# Substitutions at the interface of a minibinder and an MmcQ/YjbR family protein

Target, an MmcQ/YjbR family DNA-binding protein from Pseudomonadota: MTFDEVRQIALAWRGVEDGTSYGTPALKVKGKLLARLREDGDTLVVKGVGPDERVWLIESAPDVYYVTDHYVGWPIVLVRLSAAHPDAVKNLLLREWRAIVPAKWRDDAARGAN

Starting design, a 64-residue minibinder: MKGGLKVLEKDDYVLFLDKKSDIYFAFRRDKNKKGKEIYVFLDFIPASEVDSPEEALERAIAAQ

Computed backbone of the complex, before any changes:
């Protein structure tokens, strides 16, 4: 998938906006980073993924998910969009969106995701 | 998957329990463009938030 497809998925959720983060494309909600594209144009930085969760993702699909030494101390996983399934990326970003937004927004998004 | 126990399977959906973190990991089996079997991530669900593995998987499916 491409970052344009990521944008189309996430911009449907309440409060999500296009932006940039240090010159790279990003998606934000309530002024907080939801995800950003790395300089290689293919790697998505996904937040809210703890070390135990990250190990599980990488083991499930090592051609899709990884982490580098720069990021290992942070609650993130790196996603190769060219190898990723759109539903998996949607589910990761929806999970972080739910962590950022008020509870009343989460109820609407969960029901409307059909 | 290392460190985890497959605790439930229904159709193409699979649920693992990581006993170390006490988290359920929900996936959907699918195939990529080359026909290789893959796991599509659905959700991470702390076991403390649900009463059973069945509830955890139902929550993950409903979020689709």
């Amino acid at each position: 998938m491409t970052f344009d497809e990521v944008r189309q998925i996430a911009l449907a959720w309440r409060g999500v906006e296009d932006g940039t983060s240090y010159g790279t494309p990003a998606l934000k909600v309530k002024g907080k980073l939801l995800a950003r594209l790395r300089e290689d144009g293919d790697t998505l930085v996904v937040k809210g993924v703890g070390p135990d969760e990250r190990v599980w993702l990488i083991e499930s699909a090592p051609d899709v998910y990884y982490v580098t030494d720069h990021y290992v101390g942070w609650p993130i996983v790196l996603v190769r969009l060219s190898a990723a399934h759109p539903d998996a990326v949607k589910n990761l970003l929806l999970r972080e969106w739910r962590a950022i937004v008020p509870a009343k927004w989460r109820d609407d998004a969960a029901r409307g995701a059909n | 998957m290392k460190g985890g126990l497959k605790v439930l399977e229904k159709d193409d959906y699979v649920l693992f329990l990581d006993k170390k973190s006490d988290i359920y990991f929900a996936f959907r089996r699918d195939k990529n463009k080359k026909g290789k079997e893959i796991y599509v991530f659905l959700d991470f669900i702390p076991a403390s938030e649900v009463d059973s593995p069945e509830e955890a998987l139902e929550r993950a499916i409903a979020a689709q």

All structures and binding effects described here are computed, not measured.

The site spans two largely helical stretches of the target. One carries the acidic Asp52, Glu53 and Glu59 alongside Trp56, Leu57 and Ser60; the other includes His85, Asp87, Ala88, Asn91, Leu92 and Arg95. The binder meets them with its N-terminal loop and a β-sheet. Each mutant is made from, and compared with, the incumbent, meaning the best design so far.

## The N-terminus and the aromatic face of the sheet

With Met1 changed to Gly, the binder's predicted hold on the target stays about the same. Methionine lies against target Trp56, Glu59 and Ser60, whereas glycine only grazes Glu59, so this packing appears dispensable in the starting design, which remains the incumbent.

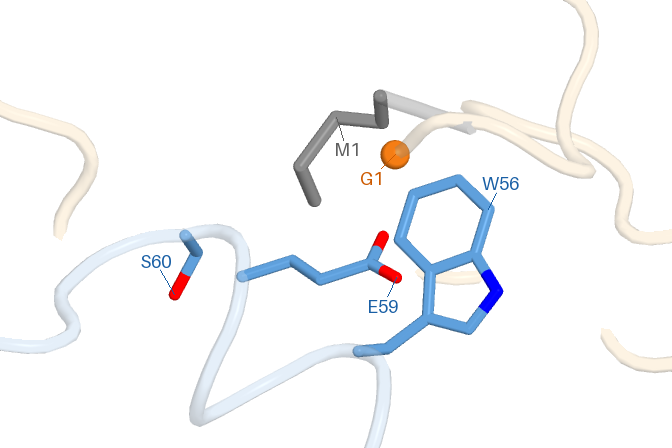
Met1 to Gly, with the old side chain in gray, the new residue in orange and target Trp56, Glu59 and Ser60 in blue. In every panel, a dashed line is a polar contact in that particular model; some don't hold up in repeat predictions, and the text doesn't count them.

Phe41 to Tyr gives no appreciable change in computed affinity and is not kept. Tyrosine retains the backbone hydrogen bond to target Asn91 and the packing against Leu57, Asn91 and Leu92, which may suffice. It leaves target Ala88 and Arg95, and binder Phe44 also loses Arg95.

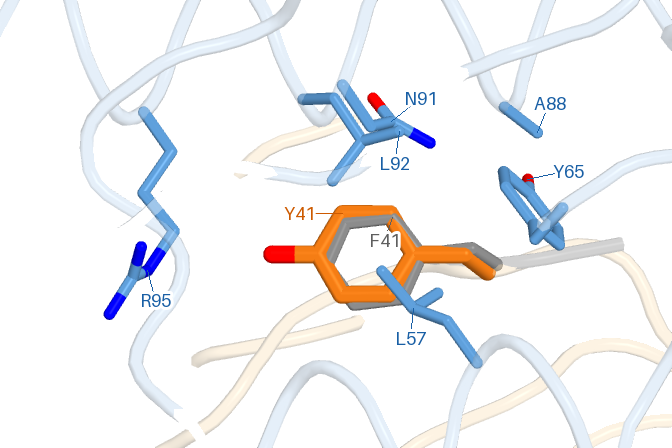
Phe41 to Tyr, with target Leu57, Ala88, Asn91, Leu92 and Arg95.

In silico, the mutant combining Phe25 to Arg and Val40 to Lys falls far below the incumbent in affinity. Phe25 normally rests on target Glu53 and Trp56, and Val40 on target His85, Asp87 and Ala88. The mutant cannot be placed reliably, perhaps because burying charge at either site is costly, even near acidic residues.

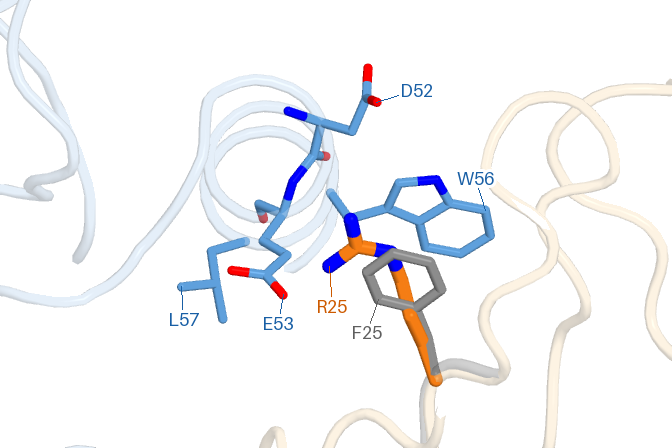
Phe25 to Arg, overlaid on the earlier design's pose, with target Asp52, Glu53, Trp56 and Leu57.

When Phe27 to Tyr and Phe44 to Asn are introduced, predicted binding declines sharply, and the bound arrangement becomes uncertain. In the incumbent, Phe27 covers target Trp56 and Ser60, and Phe44 meets target Glu53, Leu57 and Arg95. Replacing a ring with a small amide is the more drastic change, but the two are not separated.

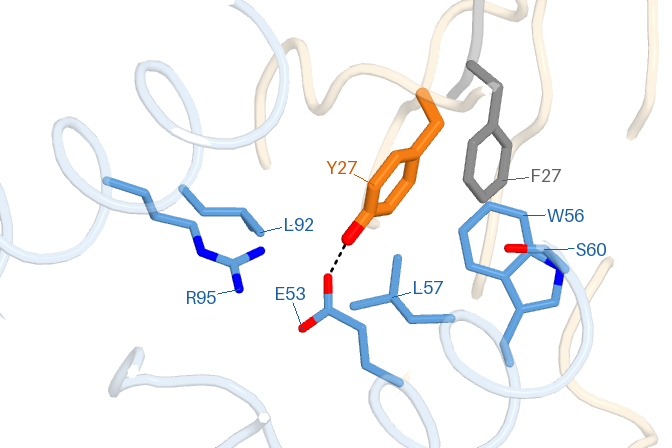
Phe27 to Tyr, with target Trp56, Leu57 and Ser60.

Applied together, Ser21 to Lys and Val40 to Lys are predicted to be highly detrimental. Ser21 adjoins target Asp52, which could attract a lysine, yet no dependable complex emerges. Lys40 is common to two large losses, suggesting that the site needs valine's compact, nonpolar shape.

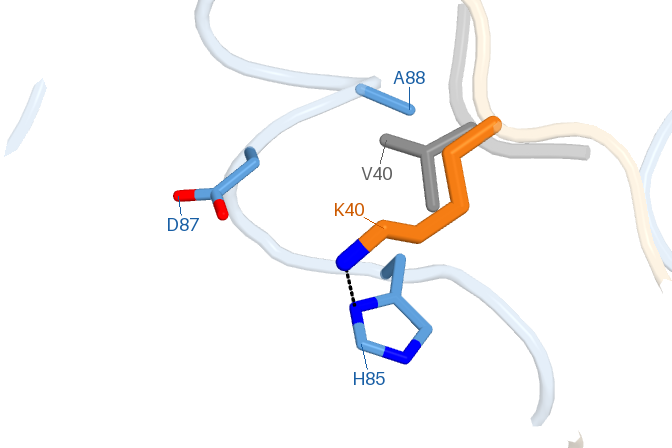
Val40 to Lys, with target His85, Asp87 and Ala88.

With Phe16 to His and Phe25 to Glu present, the modelled hold loosens greatly, leaving no trustworthy binding geometry. Both original rings contact target Trp56. Polar replacements probably strip its hydrophobic cover, and glutamate may also repel target Glu53.

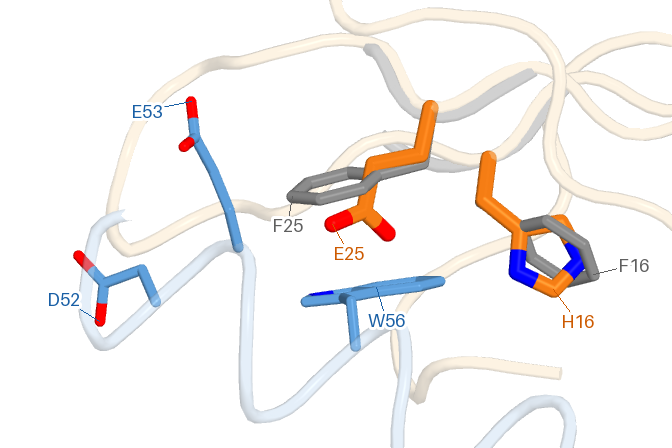
Phe25 to Glu and Phe16 to His, overlaid on the earlier design's pose, with target Asp52, Glu53 and Trp56.

Phe25 to Tyr with Phe41 to Lys gives a loss in computed affinity. Tyr25 preserves the packing against target Glu53 and Trp56. Lys41 keeps the backbone hydrogen bond but no longer packs against target Asn91 or Arg95, and binder Phe44 loses Arg95 too. A charge beside target Leu57 and Leu92 is the likelier cause.

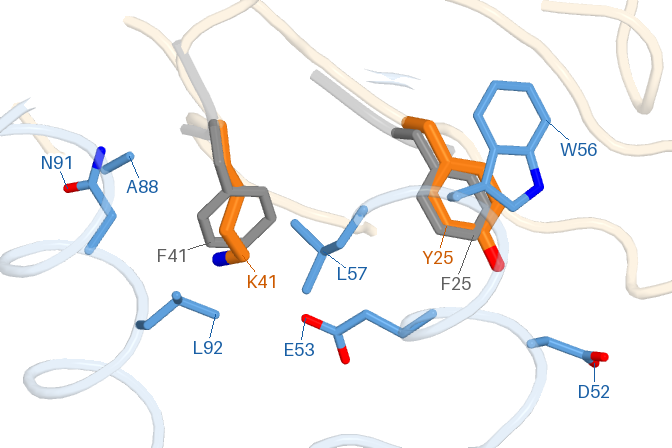
Phe41 to Lys and Phe25 to Tyr, with target Glu53, Trp56, Leu57, Asn91 and Leu92.

For Leu42 to Tyr with Phe44 to Met, affinity in silico declines relative to the incumbent. Position 42 only brushes target Asn91 with either residue. Met44 keeps target Glu53 and Arg95 but misses Leu57, a loss that new packing between binder Gln64 and target Asn91 apparently fails to offset.

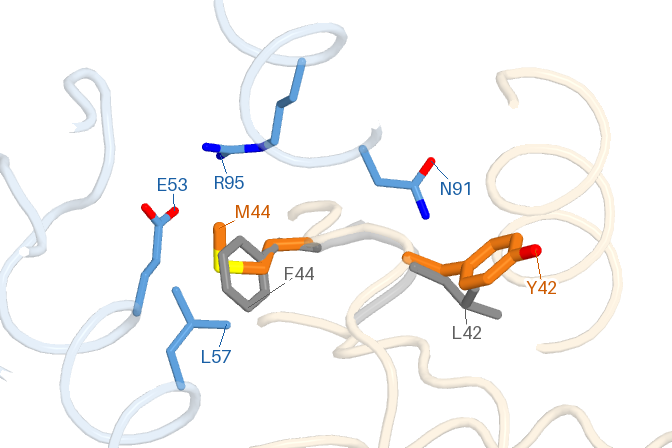
Phe44 to Met and Leu42 to Tyr, with target Glu53, Leu57, Asn91 and Arg95.

## The acidic helix and the adjoining leucine patch

When Gly3 to Val and Ile23 to Lys are introduced, predicted binding improves, and this mutant replaces the starting design as the incumbent. Gly3 scarcely reaches target Trp56, whereas valine packs against Trp56 and Glu59 and forms a backbone hydrogen bond to Glu59. Position 23 goes from skimming target Glu53 to forming salt bridges with Asp52 and Glu53. Added nonpolar contact, complementary charge or both could explain the gain.

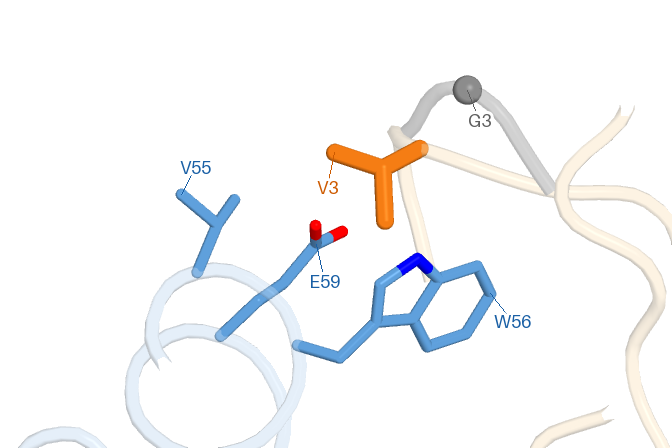
Gly3 to Val, with target Val55, Trp56 and Glu59.

Applied to this new incumbent, Phe41 to His is predicted to be detrimental. Histidine keeps target Leu57, Leu92 and the backbone hydrogen bond to Asn91, but stops packing against Asn91. Its smaller, more polar ring probably suits the leucines less well.

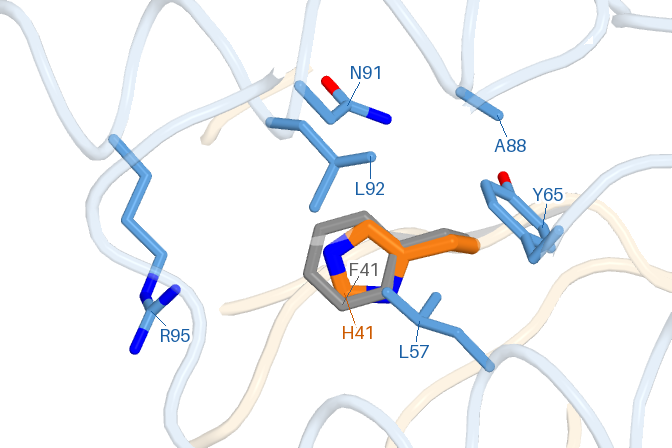
Phe41 to His, with target Leu57, Asn91 and Leu92.

With Lys2 changed to Ala, the expected hold is essentially unchanged, and the incumbent stands. Alanine gives up lysine's packing and backbone hydrogen bond to target Glu59, and binder Met1 also loses that residue. These contacts seem to contribute little.

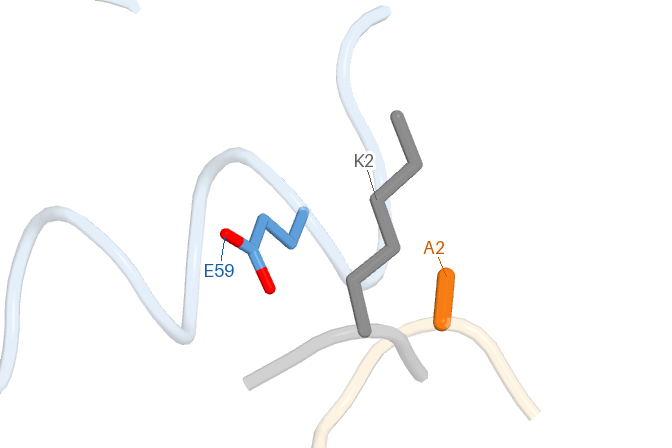
Lys2 to Ala, with target Glu59.

Met1 to Gln with Phe44 to Pro gives a large loss in computed affinity. Gln1 merely grazes target Glu59, and Pro44 keeps target Glu53 while losing Leu57 and Arg95. Binder Lys2 loses its backbone hydrogen bond, and Phe41 its packing against target Asn91. Binder Asp30 gains packing and a hydrogen bond with target His85 but nears the like-charged Asp87. Proline may distort the strand, which would fit such widespread shifts.

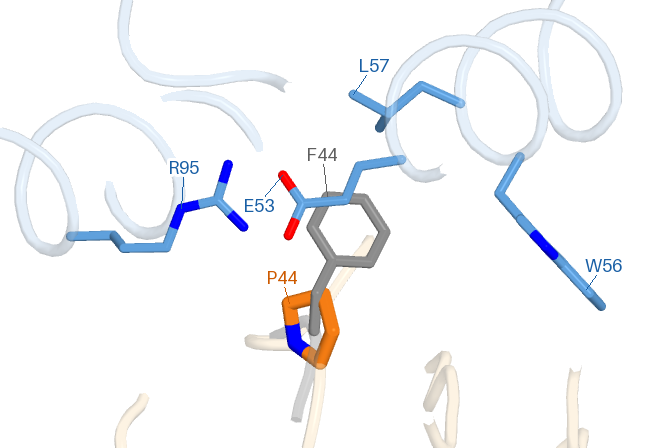
Phe44 to Pro, with target Glu53, Trp56, Leu57 and Arg95.

In silico, the mutant carrying Met1 to Tyr and Phe27 to Tyr binds less well than the incumbent. Tyr27 still covers target Trp56 and Ser60, but Tyr1 leaves both and hardly reaches Glu59, to which binder Lys2 no longer hydrogen-bonds. Either the displaced terminus or the added hydroxyl at 27 could be responsible.

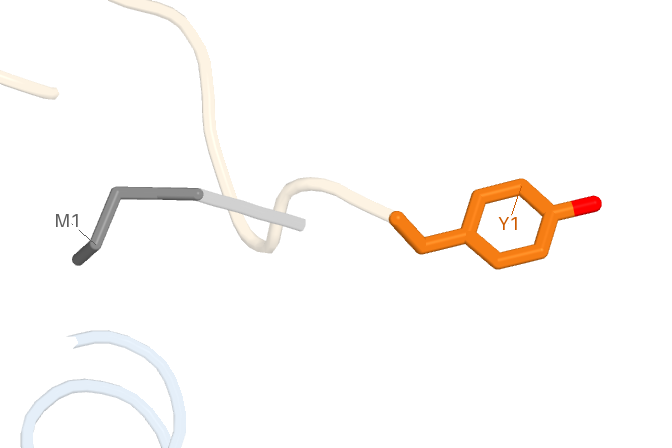
Met1 to Tyr, with the old binder overlaid on the new pose and no target residue near enough to draw.

When Asp30 to Ala and Phe44 to Leu are introduced, modelled binding declines. Position 30 loses only a marginal contact with target His85, while Leu44, like methionine, misses target Leu57. Binder Ser21 and Lys23 also lose their contacts with target Asp52, and Phe27 its packing against target Trp56. The ring at 44 may help to seat the whole sheet.

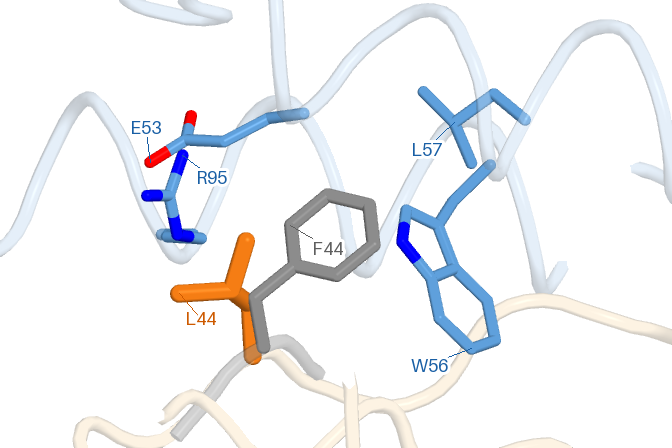
Phe44 to Leu, with target Glu53, Trp56, Leu57 and Arg95.

## Around target Asp52 and Glu53, and the binder's termini

Applied together, Ser21 to Thr and Phe41 to Tyr are predicted to be beneficial, and both join the incumbent. Thr21 stays against target Asp52. Tyr41 keeps the target leucines and the backbone hydrogen bond, and trades packing against target Asn91 for packing and a hydrogen bond with Glu53. Binder Asp18 gains a hydrogen bond to target Trp56. On the other hand, target Glu53 loses its salt bridge with binder Lys23 and lies near the like-charged binder Asp43, and Phe44 leaves target Leu57, so that contact is evidently not essential. Because Tyr41 alone is neutral in the starting design, the gain may depend on Thr21 or on the earlier substitutions.

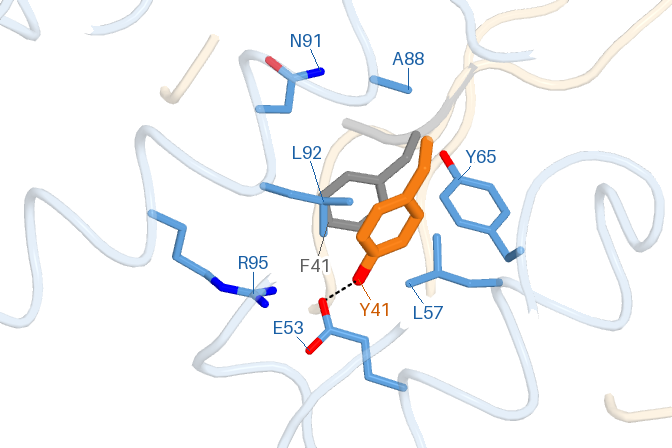
Phe41 to Tyr, with target Glu53, Leu57, Asn91 and Leu92.

With Asp22 changed to Asn, the predicted hold remains about the same, and the substitution is not kept. Neither residue contacts the target consistently, which probably explains why removing the charge matters little.

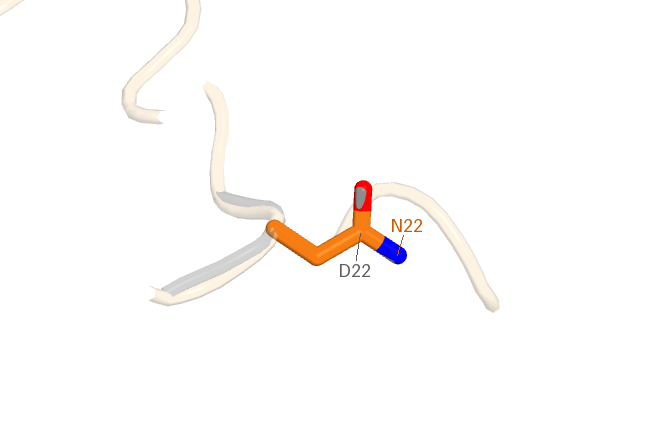
Asp22 to Asn, with no target residue near enough to draw.

Phe25 to Tyr, now alone, gives a gain in computed affinity and is carried forward. The ring still lies against target Glu53 and Trp56, and binder Lys23 loses its salt bridge to target Asp52, so the contacts do not explain the gain. The result does point to Lys41 as the liability in the earlier Tyr25 mutant, although the background differs.

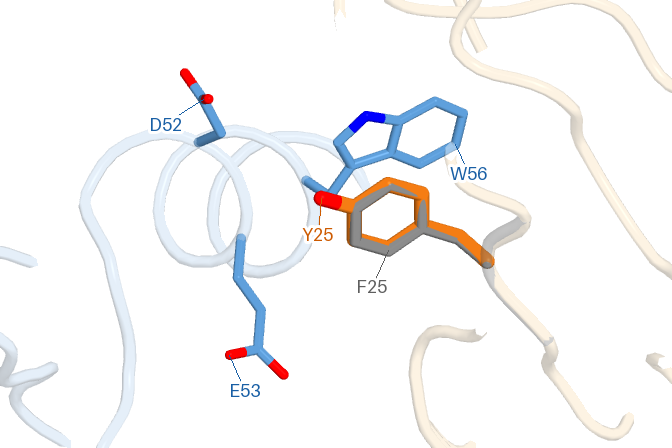
Phe25 to Tyr, with target Asp52, Glu53 and Trp56.

For Met1 to Trp with Gln64 to Ile, affinity in silico drops below the incumbent's. Trp1 retains methionine's contacts with target Trp56, Glu59 and Ser60. Where Gln64 only skims target Asn91 and Leu94, Ile64 packs against Asn91 and makes a backbone hydrogen bond to target Asn114. Nothing in these contacts accounts for the decline.

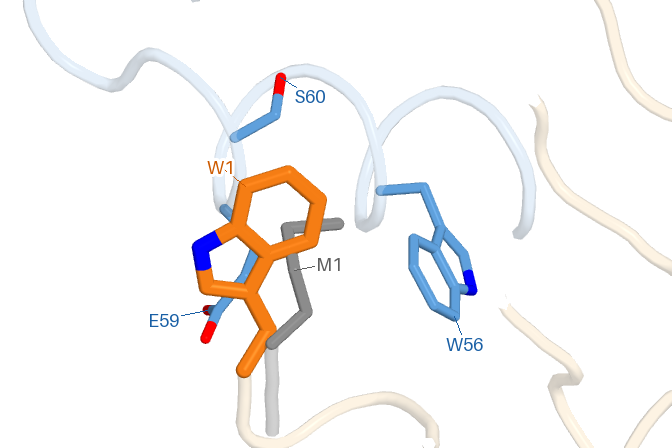
Met1 to Trp, with target Trp56, Glu59 and Ser60.

## The whole interface

The best design carries Gly3 to Val, Ser21 to Thr, Ile23 to Lys, Phe25 to Tyr and Phe41 to Tyr. It is predicted to bind far better than the starting design, with a confidently modelled interface.

Its sequence: MKVGLKVLEKDDYVLFLDKKTDKYYAFRRDKNKKGKEIYVYLDFIPASEVDSPEEALERAIAAQ

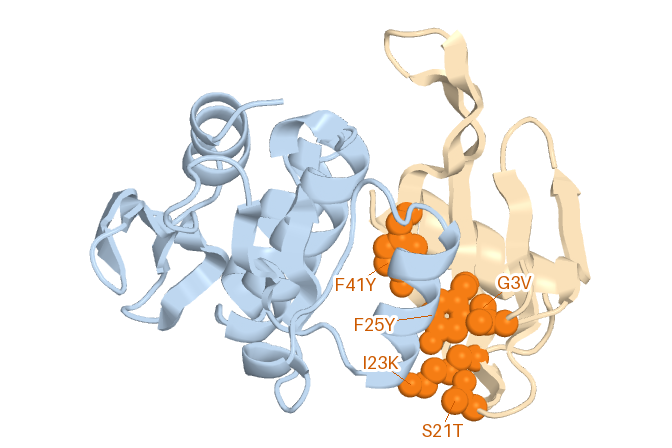
The final complex, with the target in pale blue, the binder in pale orange and side chains that differ from the start as orange spheres.

The predictions favor a largely nonpolar cover for target Trp56, supplied by binder Val3, Phe16, Tyr25 and Phe27, with a hydrogen bond from Asp18. They also favor Phe or Tyr at binder position 41, against target Leu57 and Leu92 with a backbone hydrogen bond to Asn91; Phe at 44, against target Glu53 and Arg95; and compact Val at 40, beside target His85 and Ala88.

Polar residues complete the interface: binder Thr21 meets target Asp52, and binder Arg28 and Asp43 pair with target Asp87 and Arg95, respectively. Lys23 complements the acidic helix in charge, although its salt bridges do not persist. Binder positions 2 and 22 tolerate the changes tried, as position 1 does glycine.

The substitutions to avoid, judging mostly from paired changes, are charged residues at 25, 40 or 41, histidine at 16 or 41, and non-aromatic residues at 44. Tyrosine suits 25 and 41 in the final context, but at 27 it appears only in mutants predicted to bind more weakly.